Target, RNase H from Pontibacillus: MTNHEQIKDEIYALETKLLKPEIRASRDELDQLIADDFWEFGSSGESFGKENVLERLPKVKRAEGFSVSDFDARLLASDVVLTTFKTYKASKDQHALRSSIWKKNNGHWQMTFHQGTLIVQ

Starting design, a 70-residue minibinder: SAKEETKEELEYIIDISEFFLKNGFLLEDEIDAAEDFLEENGIYGFDAYGGDKKAYEEAIAKLKKILAKV

Co-folded model of the target and the binder:
Amino acid sequence: MTNHEQIKDEIYALETKLLKPEIRASRDELDQLIADDFWEFGSSGESFGKENVLERLPKVKRAEGFSVSDFDARLLASDVVLTTFKTYKASKDQHALRSSIWKKNNGHWQMTFHQGTLIVQ
Amino acid sequence: SAKEETKEELEYIIDISEFFLKNGFLLEDEIDAAEDFLEENGIYGFDAYGGDKKAYEEAIAKLKKILAKV
């Protein structure tokens, strides 16, 4: 297994972990996975940072998981990975294209950017 | 009880809706939770948090009236 394959597998595990309802409900787990300089462009045209996620995401009622497909990870630098993937949310029959940037900080990979784009049918 | 759970969830939906009016954003999960709750309870007119402010204020007022009856 190459070093690139190991990094891709690790990033896949982290990306899918962050999509689990039990992780999204935990401020401590989110704090470990999300970089302090995190920024997201949401699918409704809004933007927000780490503290907004940590304060609000764990409080969400009806939290649900996502299905992931078409995952790809591309090592942009030794400590920077770009991911692209699709998500499916069954409750809304909703597909989205997503991208994230992961950066290695103090030995740990953390998400520093996310953007989701809804697929309209 | 089911009545207490409905009340708590409606209060939550009102809280995040008022947050949106004030701050101009919601997390994707917050939008999804609100839309799912509203559809399940037959409460229409809240399809997107991208409508004009006045229409959304009227929608929040409707939710508050429903809450008062729970």

The site on the target has a basic stretch (R56, K59, K61, R62) interspersed with hydrophobic L57 and V60. Strands contribute E46, F48, K89, Q94, R98 and L118, and a loop adds S43 and S44. The starting binder meets this surface with its first helix, a loop containing F25 and L27, and an acidic second helix.

All structures and binding effects here are computed, not measured, and may be mistaken. Each variant is made from the template, the best design so far, and compared with it. Mutations always refer to the binder.

## Variant 1

Problem: How is Y49E predicted to rank against the template in binding the target?

Solution: Below it. The binder's loop residue Y49 has no stable contact with the target, and glutamate only grazes the target's S44. These contacts do not explain the drop.

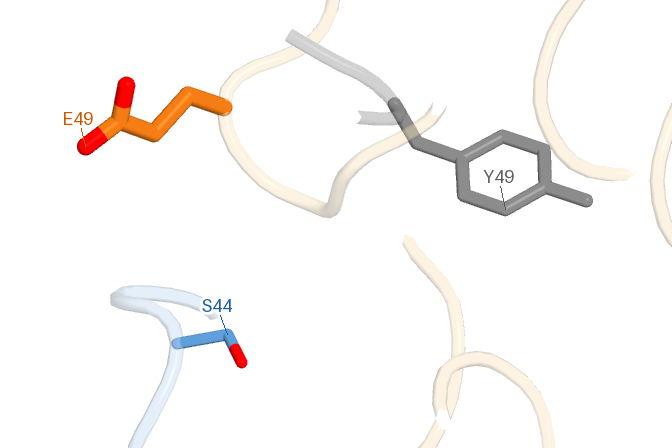
Y49E near the target's S44, with the old binder overlaid on the new pose; close-ups show old side chains in gray, new ones in orange and target residues in blue. Only one of the repeated predictions is pictured each time, with dashes for its possible hydrogen bonds; only those that persist from model to model count as bonds in the text.

## Variant 2

Problem: Is E9R/Y12E expected to outperform the template at binding?

Solution: No, it falls far short. In the template's first helix, E9 forms a salt bridge with the target's R62, while Y12 rests against the target's K59, V60 and K61. The variant cannot be placed reliably on the target. Charge reversal and the loss of an aromatic ring are both plausible causes.

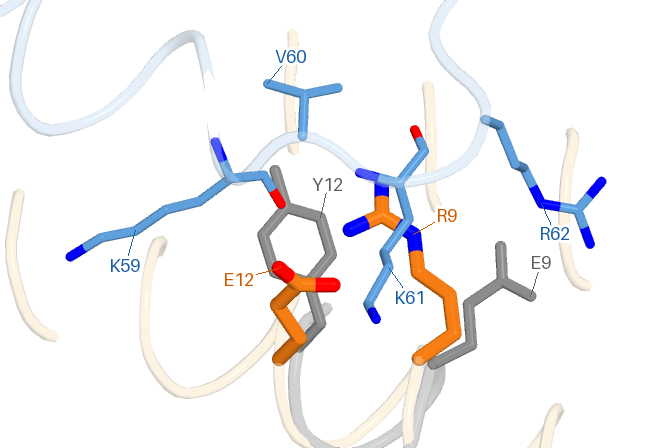
E9R/Y12E laid onto the earlier pose, with the target's K59, V60, K61 and R62.

## Variant 3

Problem: Would E35W strengthen the binder's predicted grip?

Solution: No, it weakens it greatly. E35, in the second helix, pairs with the target's K92. Tryptophan cannot form that salt bridge and finds no lasting contact of its own, suggesting that charge is more useful here than bulk.

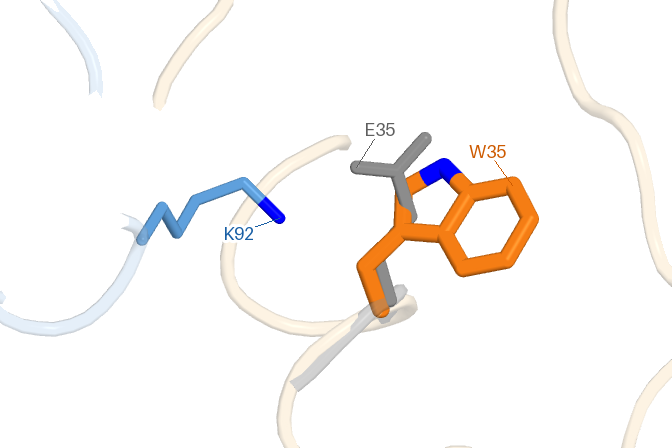
E35W with the target's K92.

## Variant 4

Problem: Would L27F be expected to disrupt binding?

Solution: Yes, it is impaired. The binder's loop residue L27 nestles against the target's F48, R56 and L57. Phenylalanine also reaches N52 and V53, but the binder shifts. Although new contacts form, its Y12 leaves the target's K59 and V60, and its D29 loses a salt bridge to the target's R24. The ring may be too large for the original fit.

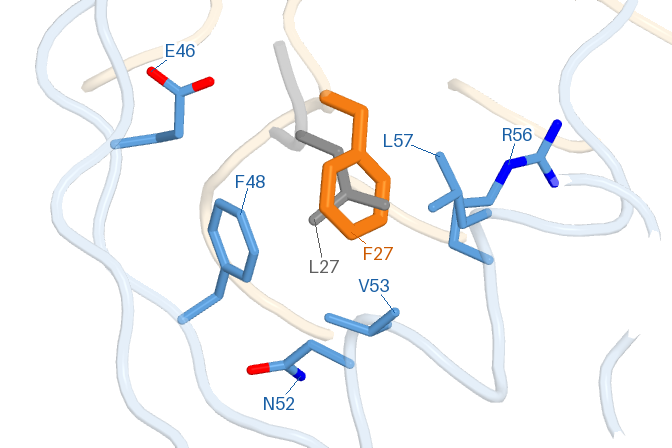
L27F among the target's F48, N52, V53, R56 and L57.

## Variant 5

Problem: Is the binder predicted to be worse than the template after I31K?

Solution: No, it binds better. I31, in the second helix, only brushes the target's S44. Lysine hydrogen-bonds to that serine and forms a salt bridge with the target's E46, so a long, positive side chain appears to suit this polar patch. The binder's F37 also gains contact with the target's K61. I31K joins the template.

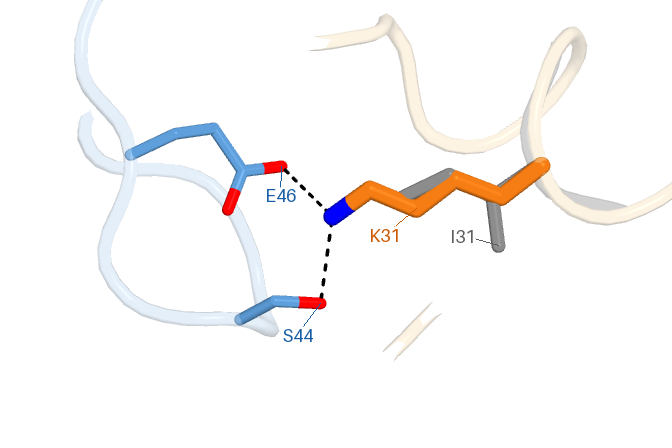
I31K with the target's S44 and E46.

## Variant 6

Problem: Is predicted binding better, worse or the same with Y49E on this template?

Solution: Worse. The binder's Y49 now hydrogen-bonds to the target's Q94 and lies against L118. Glutamate keeps the L118 contact but bonds to the target's S43 and S44 instead. These bonds apparently do not make up for the tyrosine.

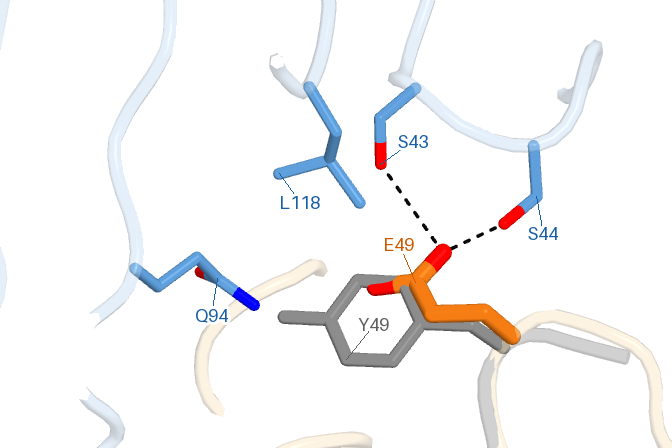
Y49E with the target's S43, S44, Q94 and L118.

## Variant 7

Problem: Where should F19N/K31I rank against the template in predicted binding?

Solution: Far below it. F19, in the first helix, leans on the target's R56, whereas asparagine makes no consistent contact. Restoring isoleucine at 31 removes the bonds to the target's S44 and E46. The reversal undoes a known predicted gain, but this pair alone cannot show what F19N costs.

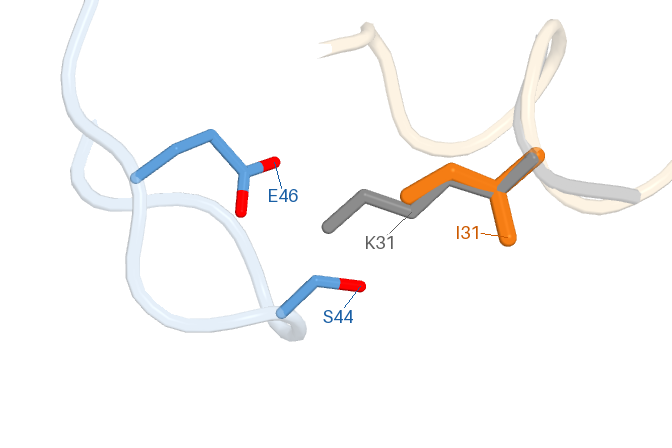
K31I with the target's S44 and E46.

## Variant 8

Problem: Does F25M/L26F outperform the template in modelled binding?

Solution: No, it does much worse. The binder's loop residue F25 covers the target's E46, F48 and N52, and methionine keeps only the last two. Position 26 stays marginal with either side chain. The binder's K31 also loses its bond to the target's S44. A flat ring at 25 may fit best, though the two mutations cannot be separated.

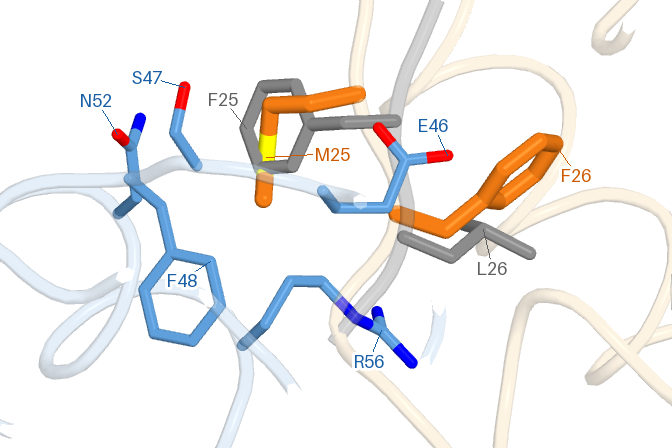
F25M/L26F with the target's E46, S47, F48, N52 and R56.

## Variant 9

Problem: Would Y49F be expected to tighten the binder's hold?

Solution: No, it loosens it. Without the hydroxyl, this binder loop residue cannot hydrogen-bond to the target's Q94, and it loses contact with the target's L118 too. The hydroxyl may help position the ring on this template.

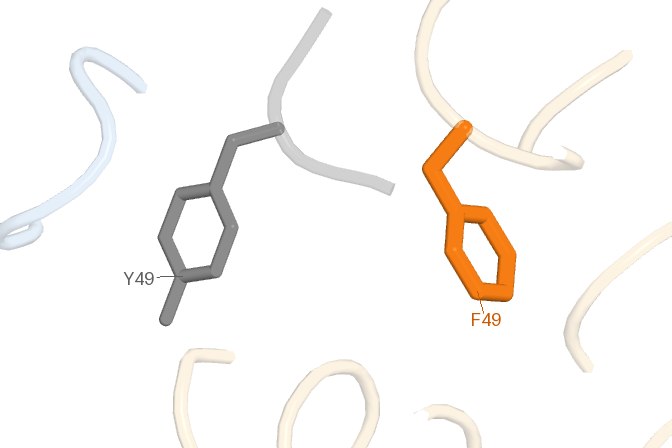
Y49F with the old binder overlaid on the new pose and no target residue near enough to draw.

## Variant 10

Problem: Would K31Q disrupt predicted binding?

Solution: Yes, binding suffers. Glutamine in the second helix still hydrogen-bonds to the target's S44 and E46, but a neutral amide cannot form lysine's salt bridge. The binder's Y49 also loses the target's Q94 and L118. Together with the isoleucine results, this suggests that positive charge matters at 31.

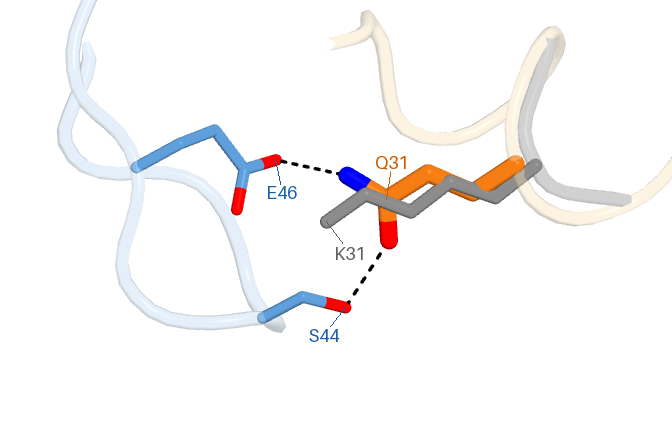
K31Q with the target's S44 and E46.

## Variant 11

Problem: Is the binder expected to be worse than the template after F19N alone?

Solution: Yes, it binds worse. The ring in the first helix lies against the target's R56, which the smaller asparagine hardly reaches. The binder's F25 picks up contacts with that arginine, apparently without compensating. The drop is smaller than for F19N/K31I, so both mutations probably contribute there.

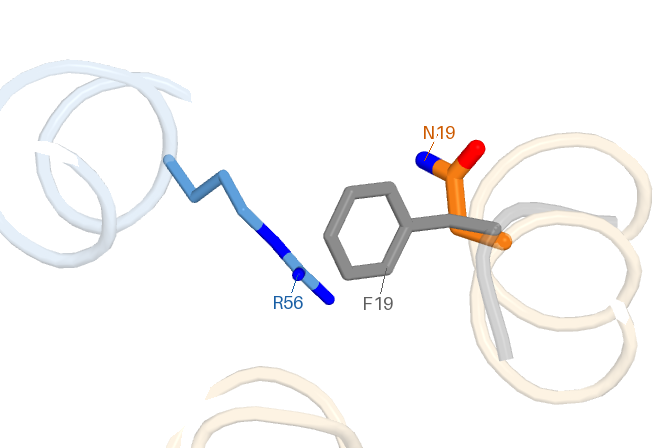
F19N with the target's R56.

## Variant 12

Problem: Is Y12F/D29A predicted to bind better than, worse than or the same as the template?

Solution: Better. In the first helix, F12 keeps the target's K59 and V60 but lets go of K61. In the second, A29 keeps the target's V60 while giving up L57 and the salt bridge to R24. The binder's E28 gains a salt bridge to the target's K89. Removing polar groups beside a valine may ease packing, but neither mutation is tested alone. Both join I31K in the template.

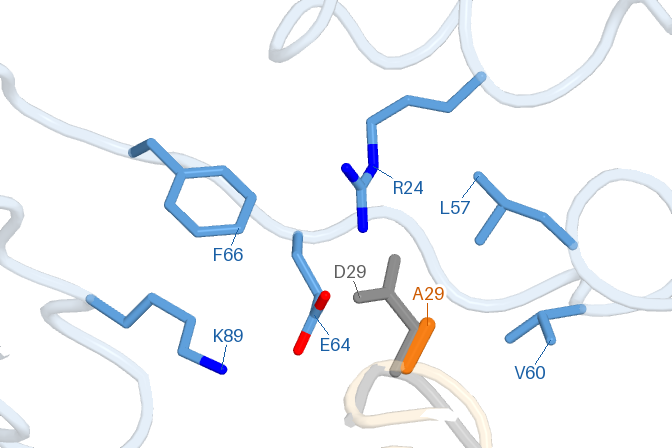
D29A with the target's R24, L57, V60, E64, F66 and K89.

## Variant 13

Problem: How should E28Y rank against the template in computed binding?

Solution: Far below it. E28, in the second helix, bridges the target's K89 and R98. Tyrosine trades both for a hydrogen bond to the target's Q94 and packing against Q94 and L118. The binder's K31 also loses its salt bridge to the target's E46. An acid seems much better suited to these two basic partners.

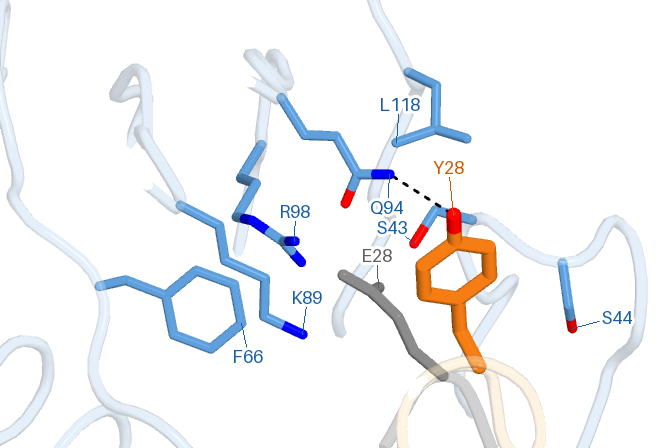
E28Y with the target's K89, Q94, R98 and L118.

## Variant 14

Problem: Is I16R/Y49H predicted to outperform the template?

Solution: No, it underperforms badly. I16, in the first helix, sits at the fringe of the target's R56, so arginine puts two positive charges close together. In the binder's loop, histidine keeps tyrosine's contact with the target's L118 and adds bonds to S43 and S44. Repulsion is a plausible cause, but losing tyrosine may also contribute.

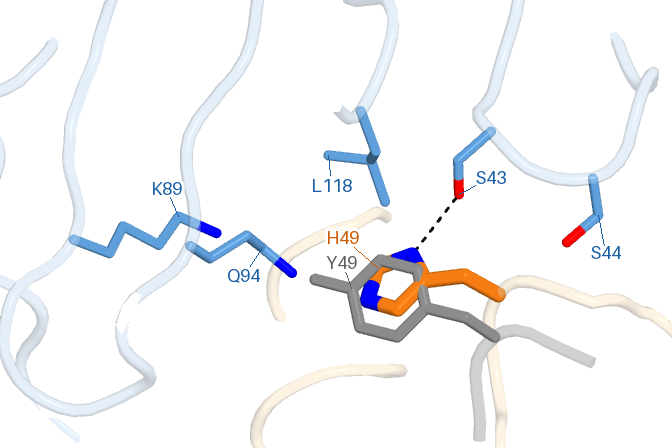
Y49H with the target's S43, S44, K89, Q94 and L118.

## Variant 15

Problem: Would L27F/Y49W strengthen the modelled grip?

Solution: No, it becomes much weaker. Of these binder loop residues, F27 gains the target's N52 but loses L57, while W49 touches the target's L118 just as tyrosine does. The salt bridge from the binder's K31 to the target's E46 disappears. L27F is unfavorable alone on the starting design, and tryptophan's share is unknown.

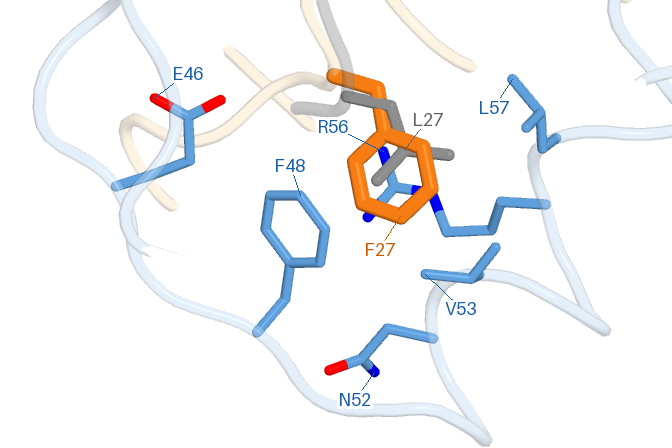
L27F with the target's F48, N52, V53, R56 and L57.

## Variant 16

Problem: Is L27V/D36E expected to disrupt binding?

Solution: Yes, severely. Valine in the binder's loop keeps the target's F48 and R56 but no longer reaches V53 or L57. In the second helix, E36 exchanges a salt bridge with the target's K92 for one with R62, bonds to S91 and approaches the acidic E64. An underfilled hydrophobic patch or charge repulsion could each contribute.

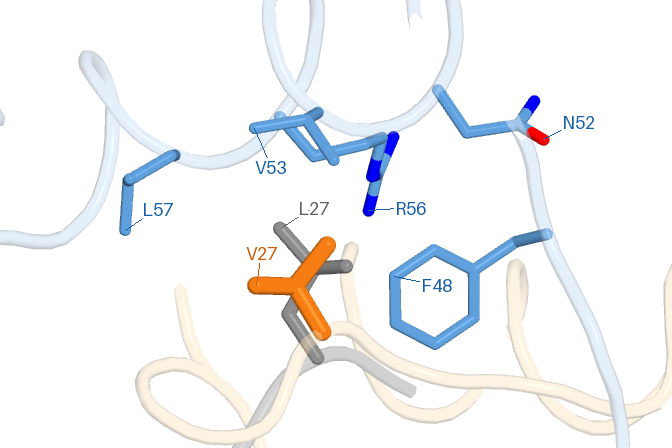
L27V with the target's F48, N52, V53, R56 and L57.

## Variant 17

Problem: Is predicted binding worse than the current template's after Y49E?

Solution: Yes, far worse. The binder's loop loses tyrosine's packing against the target's L118, and glutamate merely skims S44. The binder's K31 also loses its salt bridge to the target's E46. Since tyrosine beats glutamate even where it has no stable target contact, it may also support the binder's own shape.

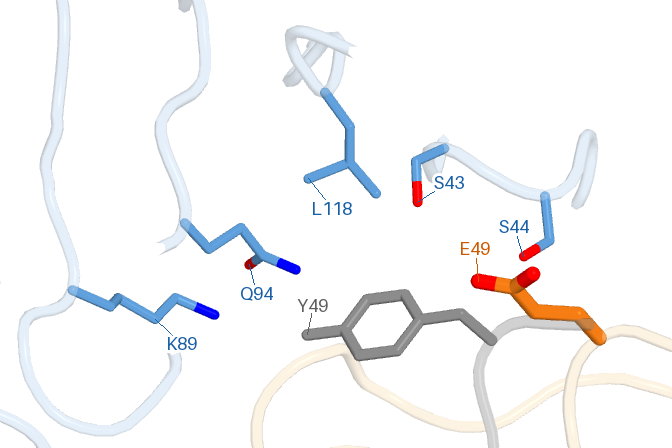
Y49E with the target's S43, S44, K89, Q94 and L118.

## Variant 18

Problem: Is D36N better than, worse than or the same as the template in predicted binding?

Solution: About the same. D36, in the second helix, touches the target's R62 and pairs with K92. Asparagine gives up both and hydrogen-bonds to the target's E64, a trade that seems roughly even. The template keeps D36.

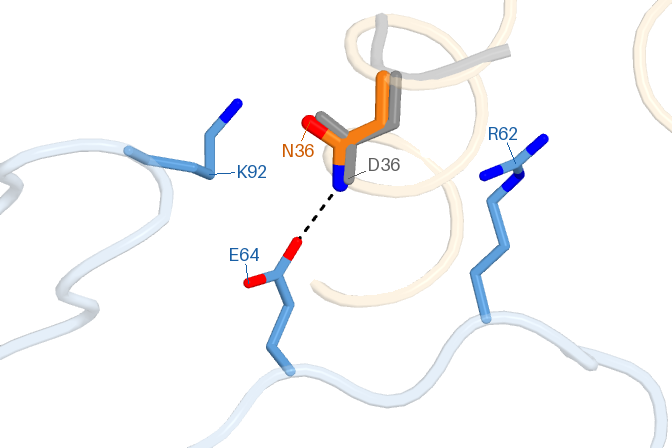
D36N with the target's R62, E64 and K92.

## The final design

The best design carries Y12F/D29A/I31K. It is predicted to bind far better than the starting design, and its interface is modelled with confidence.

Final sequence: SAKEETKEELEFIIDISEFFLKNGFLLEAEKDAAEDFLEENGIYGFDAYGGDKKAYEEAIAKLKKILAKV

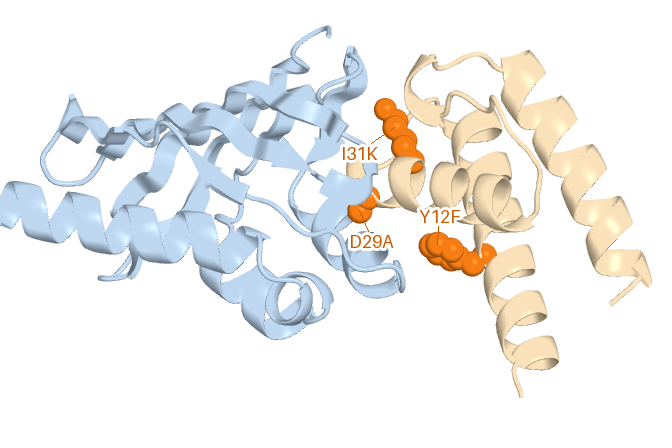
The final complex, with the target in pale blue, the binder in pale orange and the side chains that differ from the start as orange spheres.

The predictions favor hydrophobic packing combined with matched charges. Binder position 27 suits leucine, against the target's F48, V53, R56 and L57. The favored design has phenylalanine at binder positions 12, 19 and 25, resting respectively on the target's K59 and V60, on R56, and on E46, F48 and N52. Alanine at 29 sits beside the target's V60, though its benefit is seen only together with Y12F. Position 49 prefers tyrosine, near the target's L118, to every replacement tried.

The predictions also favor acids at binder position 28, facing the target's K89 and R98, and at 35, facing K92. The binder's E9 and E40 pair with the target's R62, E30 with R56, and D32 with K89, although none is tested singly. Position 31 calls for lysine to reach the target's S44 and E46, while 36 tolerates neutral asparagine.

The changes to avoid, by these predictions, are aromatics in place of the acids at 28 and 35, an uncharged residue at 31, a small polar residue at 19 and a bulky ring at 27. Shortening 27, or placing arginine opposite the target's R56 or R62, also looks unfavorable, though that evidence comes only from paired mutations.